Substitutions in a minibinder against a peroxiredoxin family protein

The target is a peroxiredoxin family protein with this sequence: MAETIVICKEGTVNSYLSALIIAANSKKGGEDIAVVFVQEGLAALVDKKFRYDPGLESYAADIEKNAAEMGVPSDPLELIKMASSAGVPLYACHAWMKLLGGKPPRFDVPEGLQKLELPDFLKELSSAKKVITL

The starting minibinder has this sequence: SDAEMQRQIFAARMMALNYFIDLKDMFQEGPRRGDDDVRAVEARYRQHQRSLERVRDNAPSPELRDTAEELLRLLENHYRRQLATFRAAFS

All structures and binding outcomes here are computed predictions, and none comes from an experiment.

Q: What does T85->S do in the binder's third helix?

A: The mutant ranks about level with the starting design, which remains the running best. T85 hydrogen-bonds to the backbone of target K129, whereas serine only grazes that residue. This suggests that the bond contributes little.

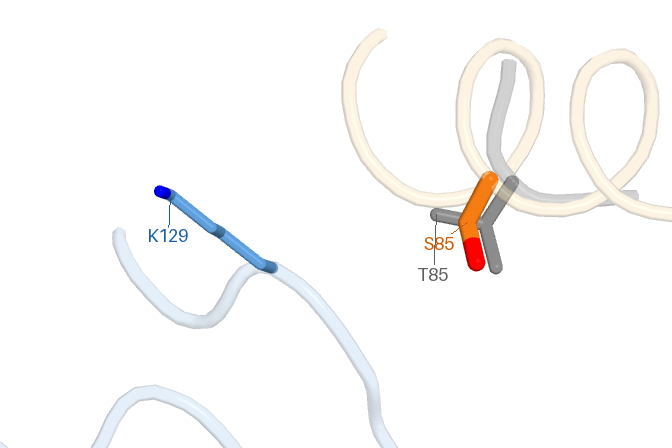
T85->S beside target K129, with the old side chain in gray, the new one in orange and the target in blue. Throughout, dashed lines are the polar contacts of just the one model drawn; some don't hold up in repeat predictions, and the text doesn't count them.

Q: How does the binder fare with R13->Y in its first helix?

A: Predicted affinity decreases sharply, and R13 is kept. Both side chains lie against target L118, P119 and L122, but in the mutant, binder Q82 on the third helix loses its hydrogen bonds to the backbone of target A128 and V131. A rigid ring may fit this surface less well than the flexible stem of arginine, shifting the binder enough to disturb distant contacts.

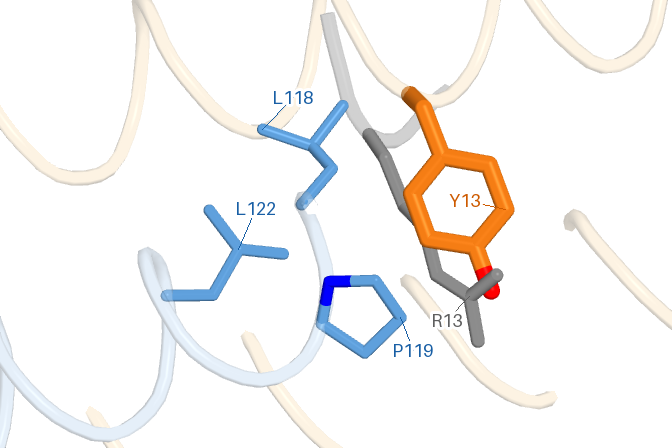
R13->Y with target L118, P119 and L122.

Q: What follows from Q28->L, further along the first helix?

A: The modelled interaction gets weaker, so the substitution is dropped. Q28 hydrogen-bonds to both the backbone and the side chain of target T133. Leucine still rests against T133, but its side chain cannot form such bonds, which probably explains the loss.

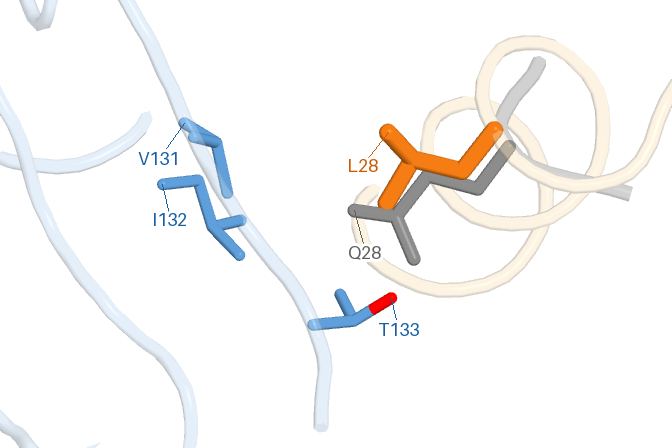
Q28->L with target V131, I132 and T133.

Q: What is the effect of H78->F in the binder's third helix?

A: This mutant scores above the starting design and becomes the running best. Histidine only skims target L125, S126 and V131, while phenylalanine settles against them, although binder F20 loses its contact with target S126. A nonpolar side chain likely suits the leucine and valine of this patch better than the polar histidine ring does.

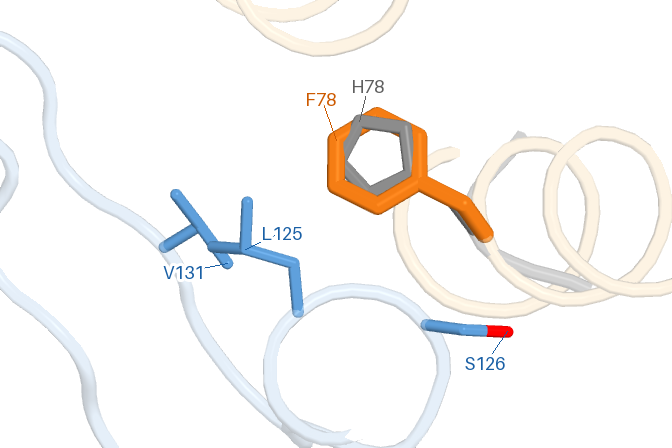
H78->F with target L125, S126 and V131.

Q: With F78 in place, what does the neighbouring substitution N77->R do?

A: It is predicted to be tolerated without a gain, and N77 stays. In the running best, asparagine makes only slight contact with target S126. Arginine lies more fully against that serine, but the backbone of binder L74 loses its hydrogen bond to it, so the changes may offset each other.

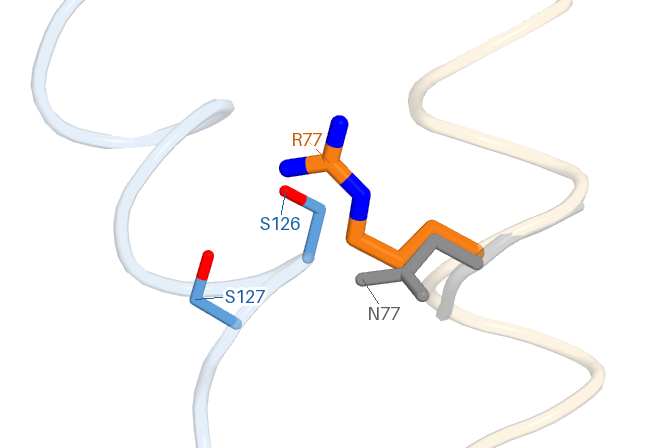
N77->R with target S126 and S127.

Q: How does F10->Y, early in the binder's first helix, compare?

A: Predicted affinity is essentially unchanged, and F10 is retained. Phenylalanine touches target A95 and L99. Tyrosine stays against A95 and hydrogen-bonds to its backbone but loses L99, apparently an even trade of a nonpolar contact for a polar one.

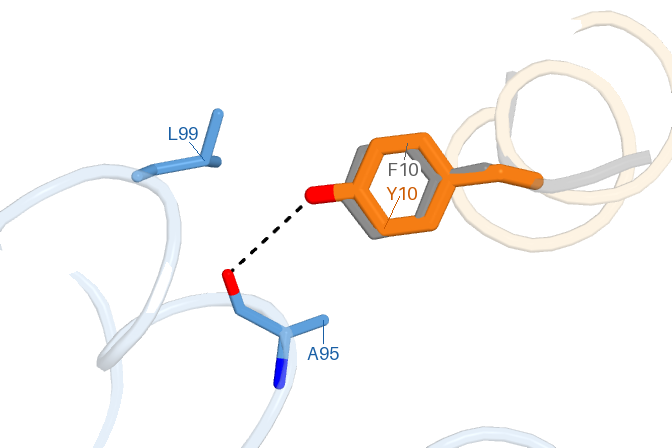
F10->Y with target A95 and L99.

Q: What happens with T85->V in the third helix?

A: The mutant scores level with the running best and is not carried forward. Valine has the shape of threonine without the hydroxyl, so the hydrogen bond to the backbone of target K129 disappears. Binder Q82 also loses its bond to the backbone of target A128. Neither bond seems essential.

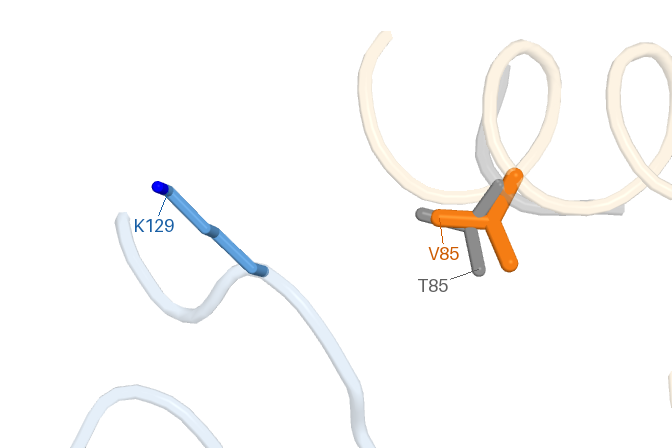
T85->V with target K129.

Q: Where does F78->Y leave the binder?

A: It ranks lower, and F78 stays. Tyrosine keeps the contacts with target L125 and S126 but no longer lies against V131. Since the only chemical difference is a hydroxyl, a plausible reading is that this largely nonpolar patch accommodates the added polar tip poorly.

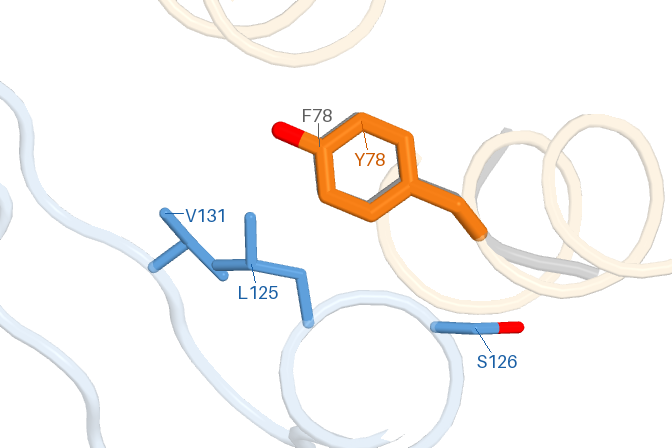
F78->Y with target L125, S126 and V131.

Q: What does K24->A do in the binder's first helix?

A: Predicted affinity increases, and the mutant, now carrying H78->F + K24->A, becomes the running best. Lysine hydrogen-bonds to the backbone of target V131 and lies against V131 and T133. Alanine keeps only the nonpolar contact with V131, while binder Q82 gains contact with target K130. The contacts alone do not clearly explain the gain. Perhaps fitting a long, charged side chain here costs more than its hydrogen bond returns.

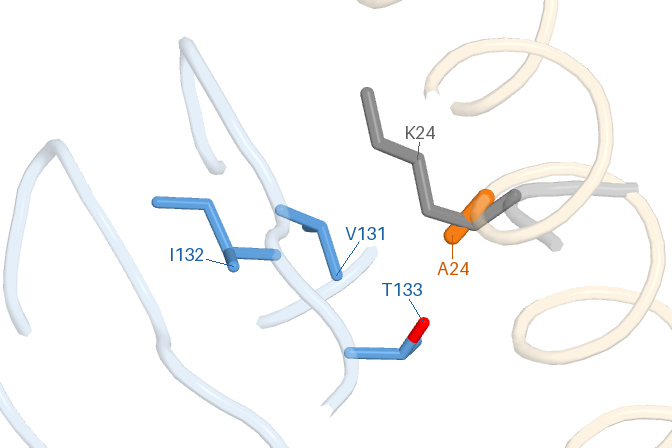
K24->A with target V131, I132 and T133.

Q: On this new background, how does N77->H fare?

A: The modelled interaction is about as strong as before, so the running best stands. In this design N77 hydrogen-bonds to the backbone and side chain of target S126, and histidine, also polar, does the same. Binder R81 loses contact with target S127 at no evident cost.

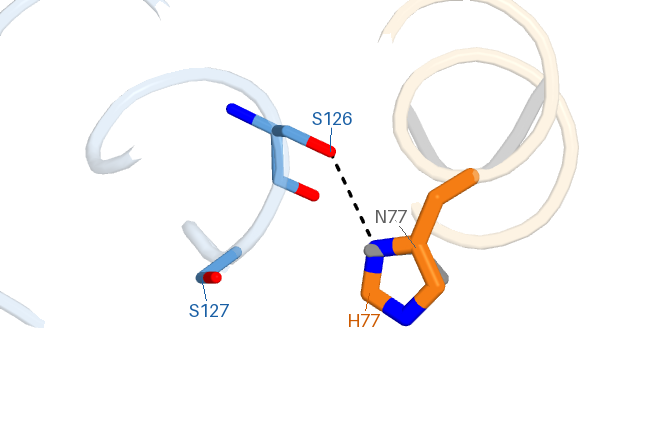
N77->H with target S126 and S127.

Q: What comes of F78->M in the third helix?

A: The substitution is predicted to be tolerated, with no advantage, and F78 is kept. Phenylalanine now sits against target S126 and V131, whereas methionine retains only S126. Losing V131 is therefore unlikely to explain the tyrosine result by itself. Polarity fits the series better, since nonpolar phenylalanine and methionine rank alike, while histidine and tyrosine each rank below phenylalanine.

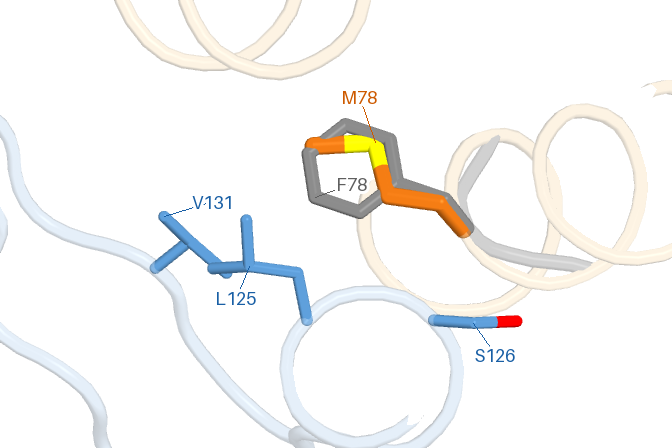
F78->M with target L125, S126 and V131.

Q: How does the charge reversal E70->R in the binder's third helix turn out?

A: The ranking hardly moves, and E70 remains. The glutamate forms a salt bridge with target K123 in the starting design but only brushes it in the running best. Arginine makes no lasting contact with the target, so there seems to be little to lose here.

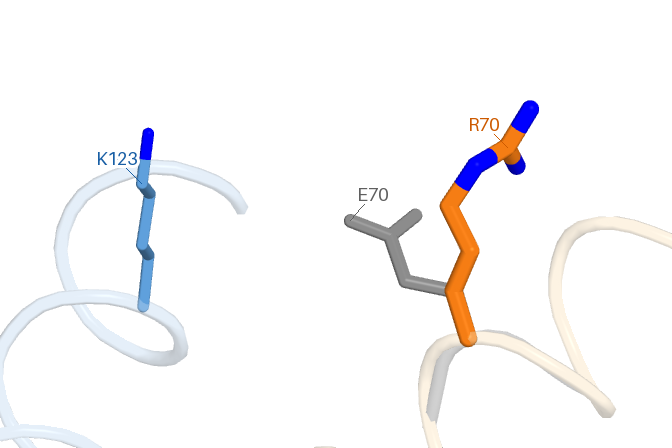
E70->R with target K123.

Q: What is the result of F20->M in the first helix?

A: Predicted affinity holds steady, and the running best is unchanged. Both side chains nestle against target L122 and L125. These leucines appear to accept a flexible hydrophobic partner as readily as an aromatic ring.

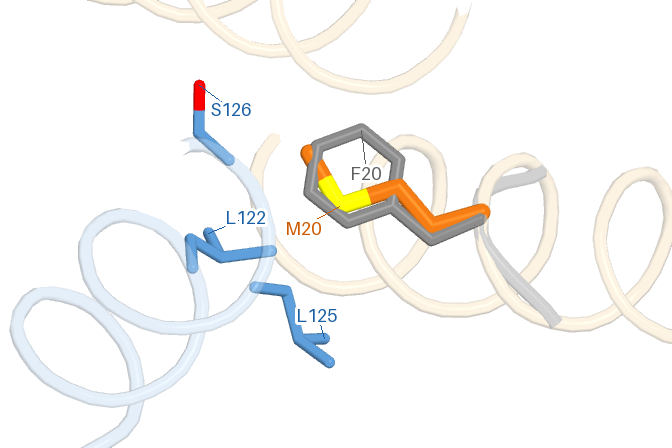
F20->M with target L122, L125 and S126.

Q: What about D25->K, a charge reversal in the binder's first helix?

A: The mutant scores about the same as the running best, which keeps D25. Aspartate forms a salt bridge with target K9 and a hydrogen bond with target T133. Lysine gives up both, still touches T133, and brings a positive charge close to K9. The contacts do not account for the neutral result, though flexible lysines may be able to ease their repulsion by turning toward water.

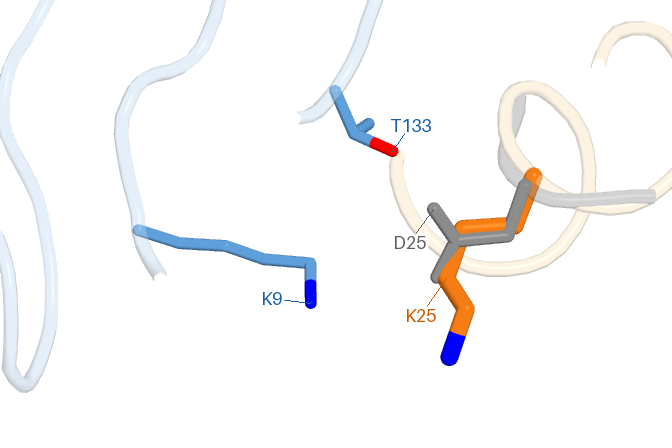
D25->K with target K9 and T133.

Q: How does the binder respond to I21->T, a helical turn away?

A: The modelled interaction gets neither stronger nor weaker, and I21 stays. Isoleucine rests against target I7 and K9. The smaller, more polar threonine keeps only K9, and binder L17 loses contact with target L122. These lost contacts appear to carry little weight.

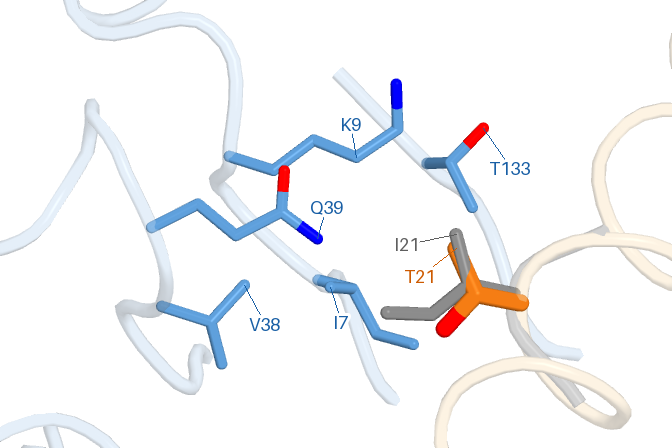
I21->T with target I7, K9, V38, Q39 and T133.

Q: What does R81->Q do in the third helix?

A: It ranks alongside the running best and is not adopted. Arginine leans on target S127 at the end of a helix, while glutamine meets target K129 in the loop that follows. Neither the positive charge nor the particular partner seems to matter much.

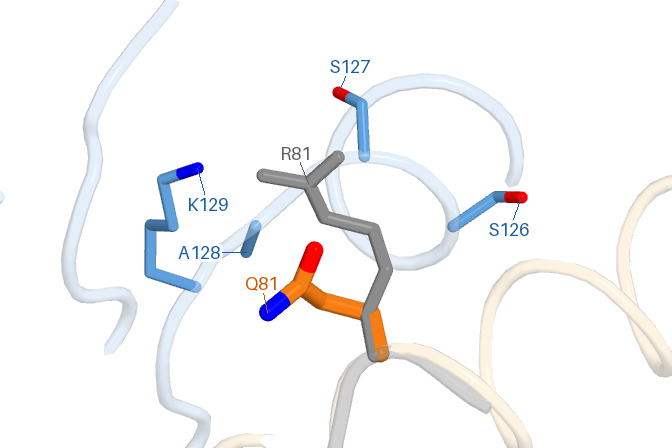
R81->Q with target S126, S127, A128 and K129.

Q: What is the effect of shortening a binder side chain with N77->A?

A: Predicted affinity stays about the same, and N77 is retained. Alanine cannot make the side-chain hydrogen bonds that asparagine forms with target S126, and the backbone bond from binder L74 to that serine also goes. Meanwhile, binder M14 gains contact with target L99, and binder R81 moves from target S127 to K129. Either these shifts compensate or the bonds to S126 are worth little.

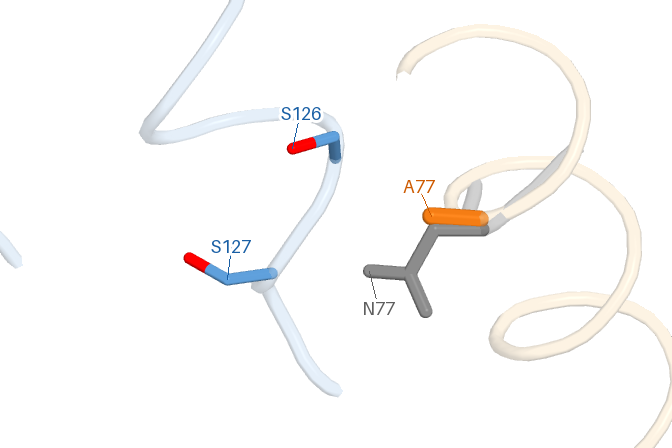
N77->A with target S126 and S127.

Q: How does L74->Q fare in the binder's third helix?

A: It is predicted to be tolerated but brings no gain, so L74 stays. Leucine contacts target L122, K123 and S126, and its backbone hydrogen-bonds to S126. Glutamine remains against L122 and S126 but loses K123 and that bond. Elsewhere, binder A16 and L17 part from target L122 and binder F78 from target S126, while binder F10 reaches target L118 and binder N77 settles against S126. The interface seems to absorb the change by redistributing its contacts.

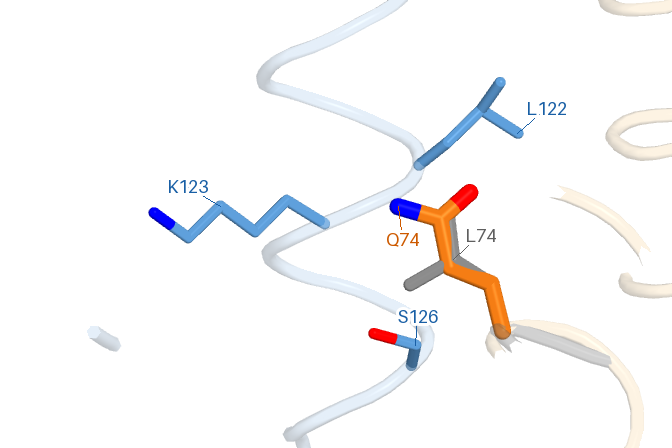
L74->Q with target L122, K123 and S126.

Q: Which design is best overall?

A: The design carrying H78->F + K24->A, which ranks far higher than the start and has a confidently predicted interface.

Its sequence is: SDAEMQRQIFAARMMALNYFIDLADMFQEGPRRGDDDVRAVEARYRQHQRSLERVRDNAPSPELRDTAEELLRLLENFYRRQLATFRAAFS

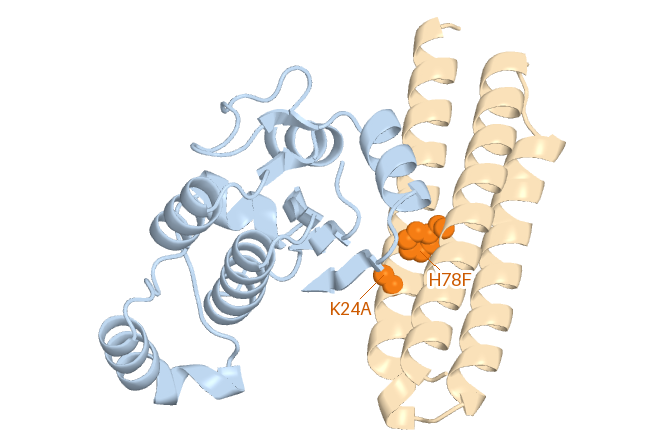
The final complex, with the target in pale blue, the binder in pale orange and the side chains from H78->F + K24->A as orange spheres.

Q: What does this target want from a binder?

A: The predictions favor a largely nonpolar face against the target helix that runs from L118 to S127, together with polar partners for the loop and strand from A128 to T133. In the binder's first helix, R13, A16, L17 and F20 cover target L118, P119, F121, L122 and L125, while F10 and M14 reach target A95, W96 and L99. From the third helix, Q82 hydrogen-bonds to the backbone of target A128, K129 and V131. Binder M14, A16, L17 and Q82 are never substituted, so their importance is inferred from contacts alone.

The clearest predicted preferences in the binder are a nonpolar side chain at 78, either phenylalanine or methionine, and a small alanine over lysine at 24, both near target V131. The predictions also favor keeping the flexible arginine at 13 and the glutamine at 28 that hydrogen-bonds to target T133. Binder positions 10, 20, 21, 25, 70, 74, 77, 81 and 85 accept the single substitutions tried, even where a hydrogen bond or salt bridge is lost, although combinations of them are untested. The choices to avoid, on these predictions, are histidine or tyrosine at 78, lysine at 24, leucine at 28 and, above all, tyrosine at 13.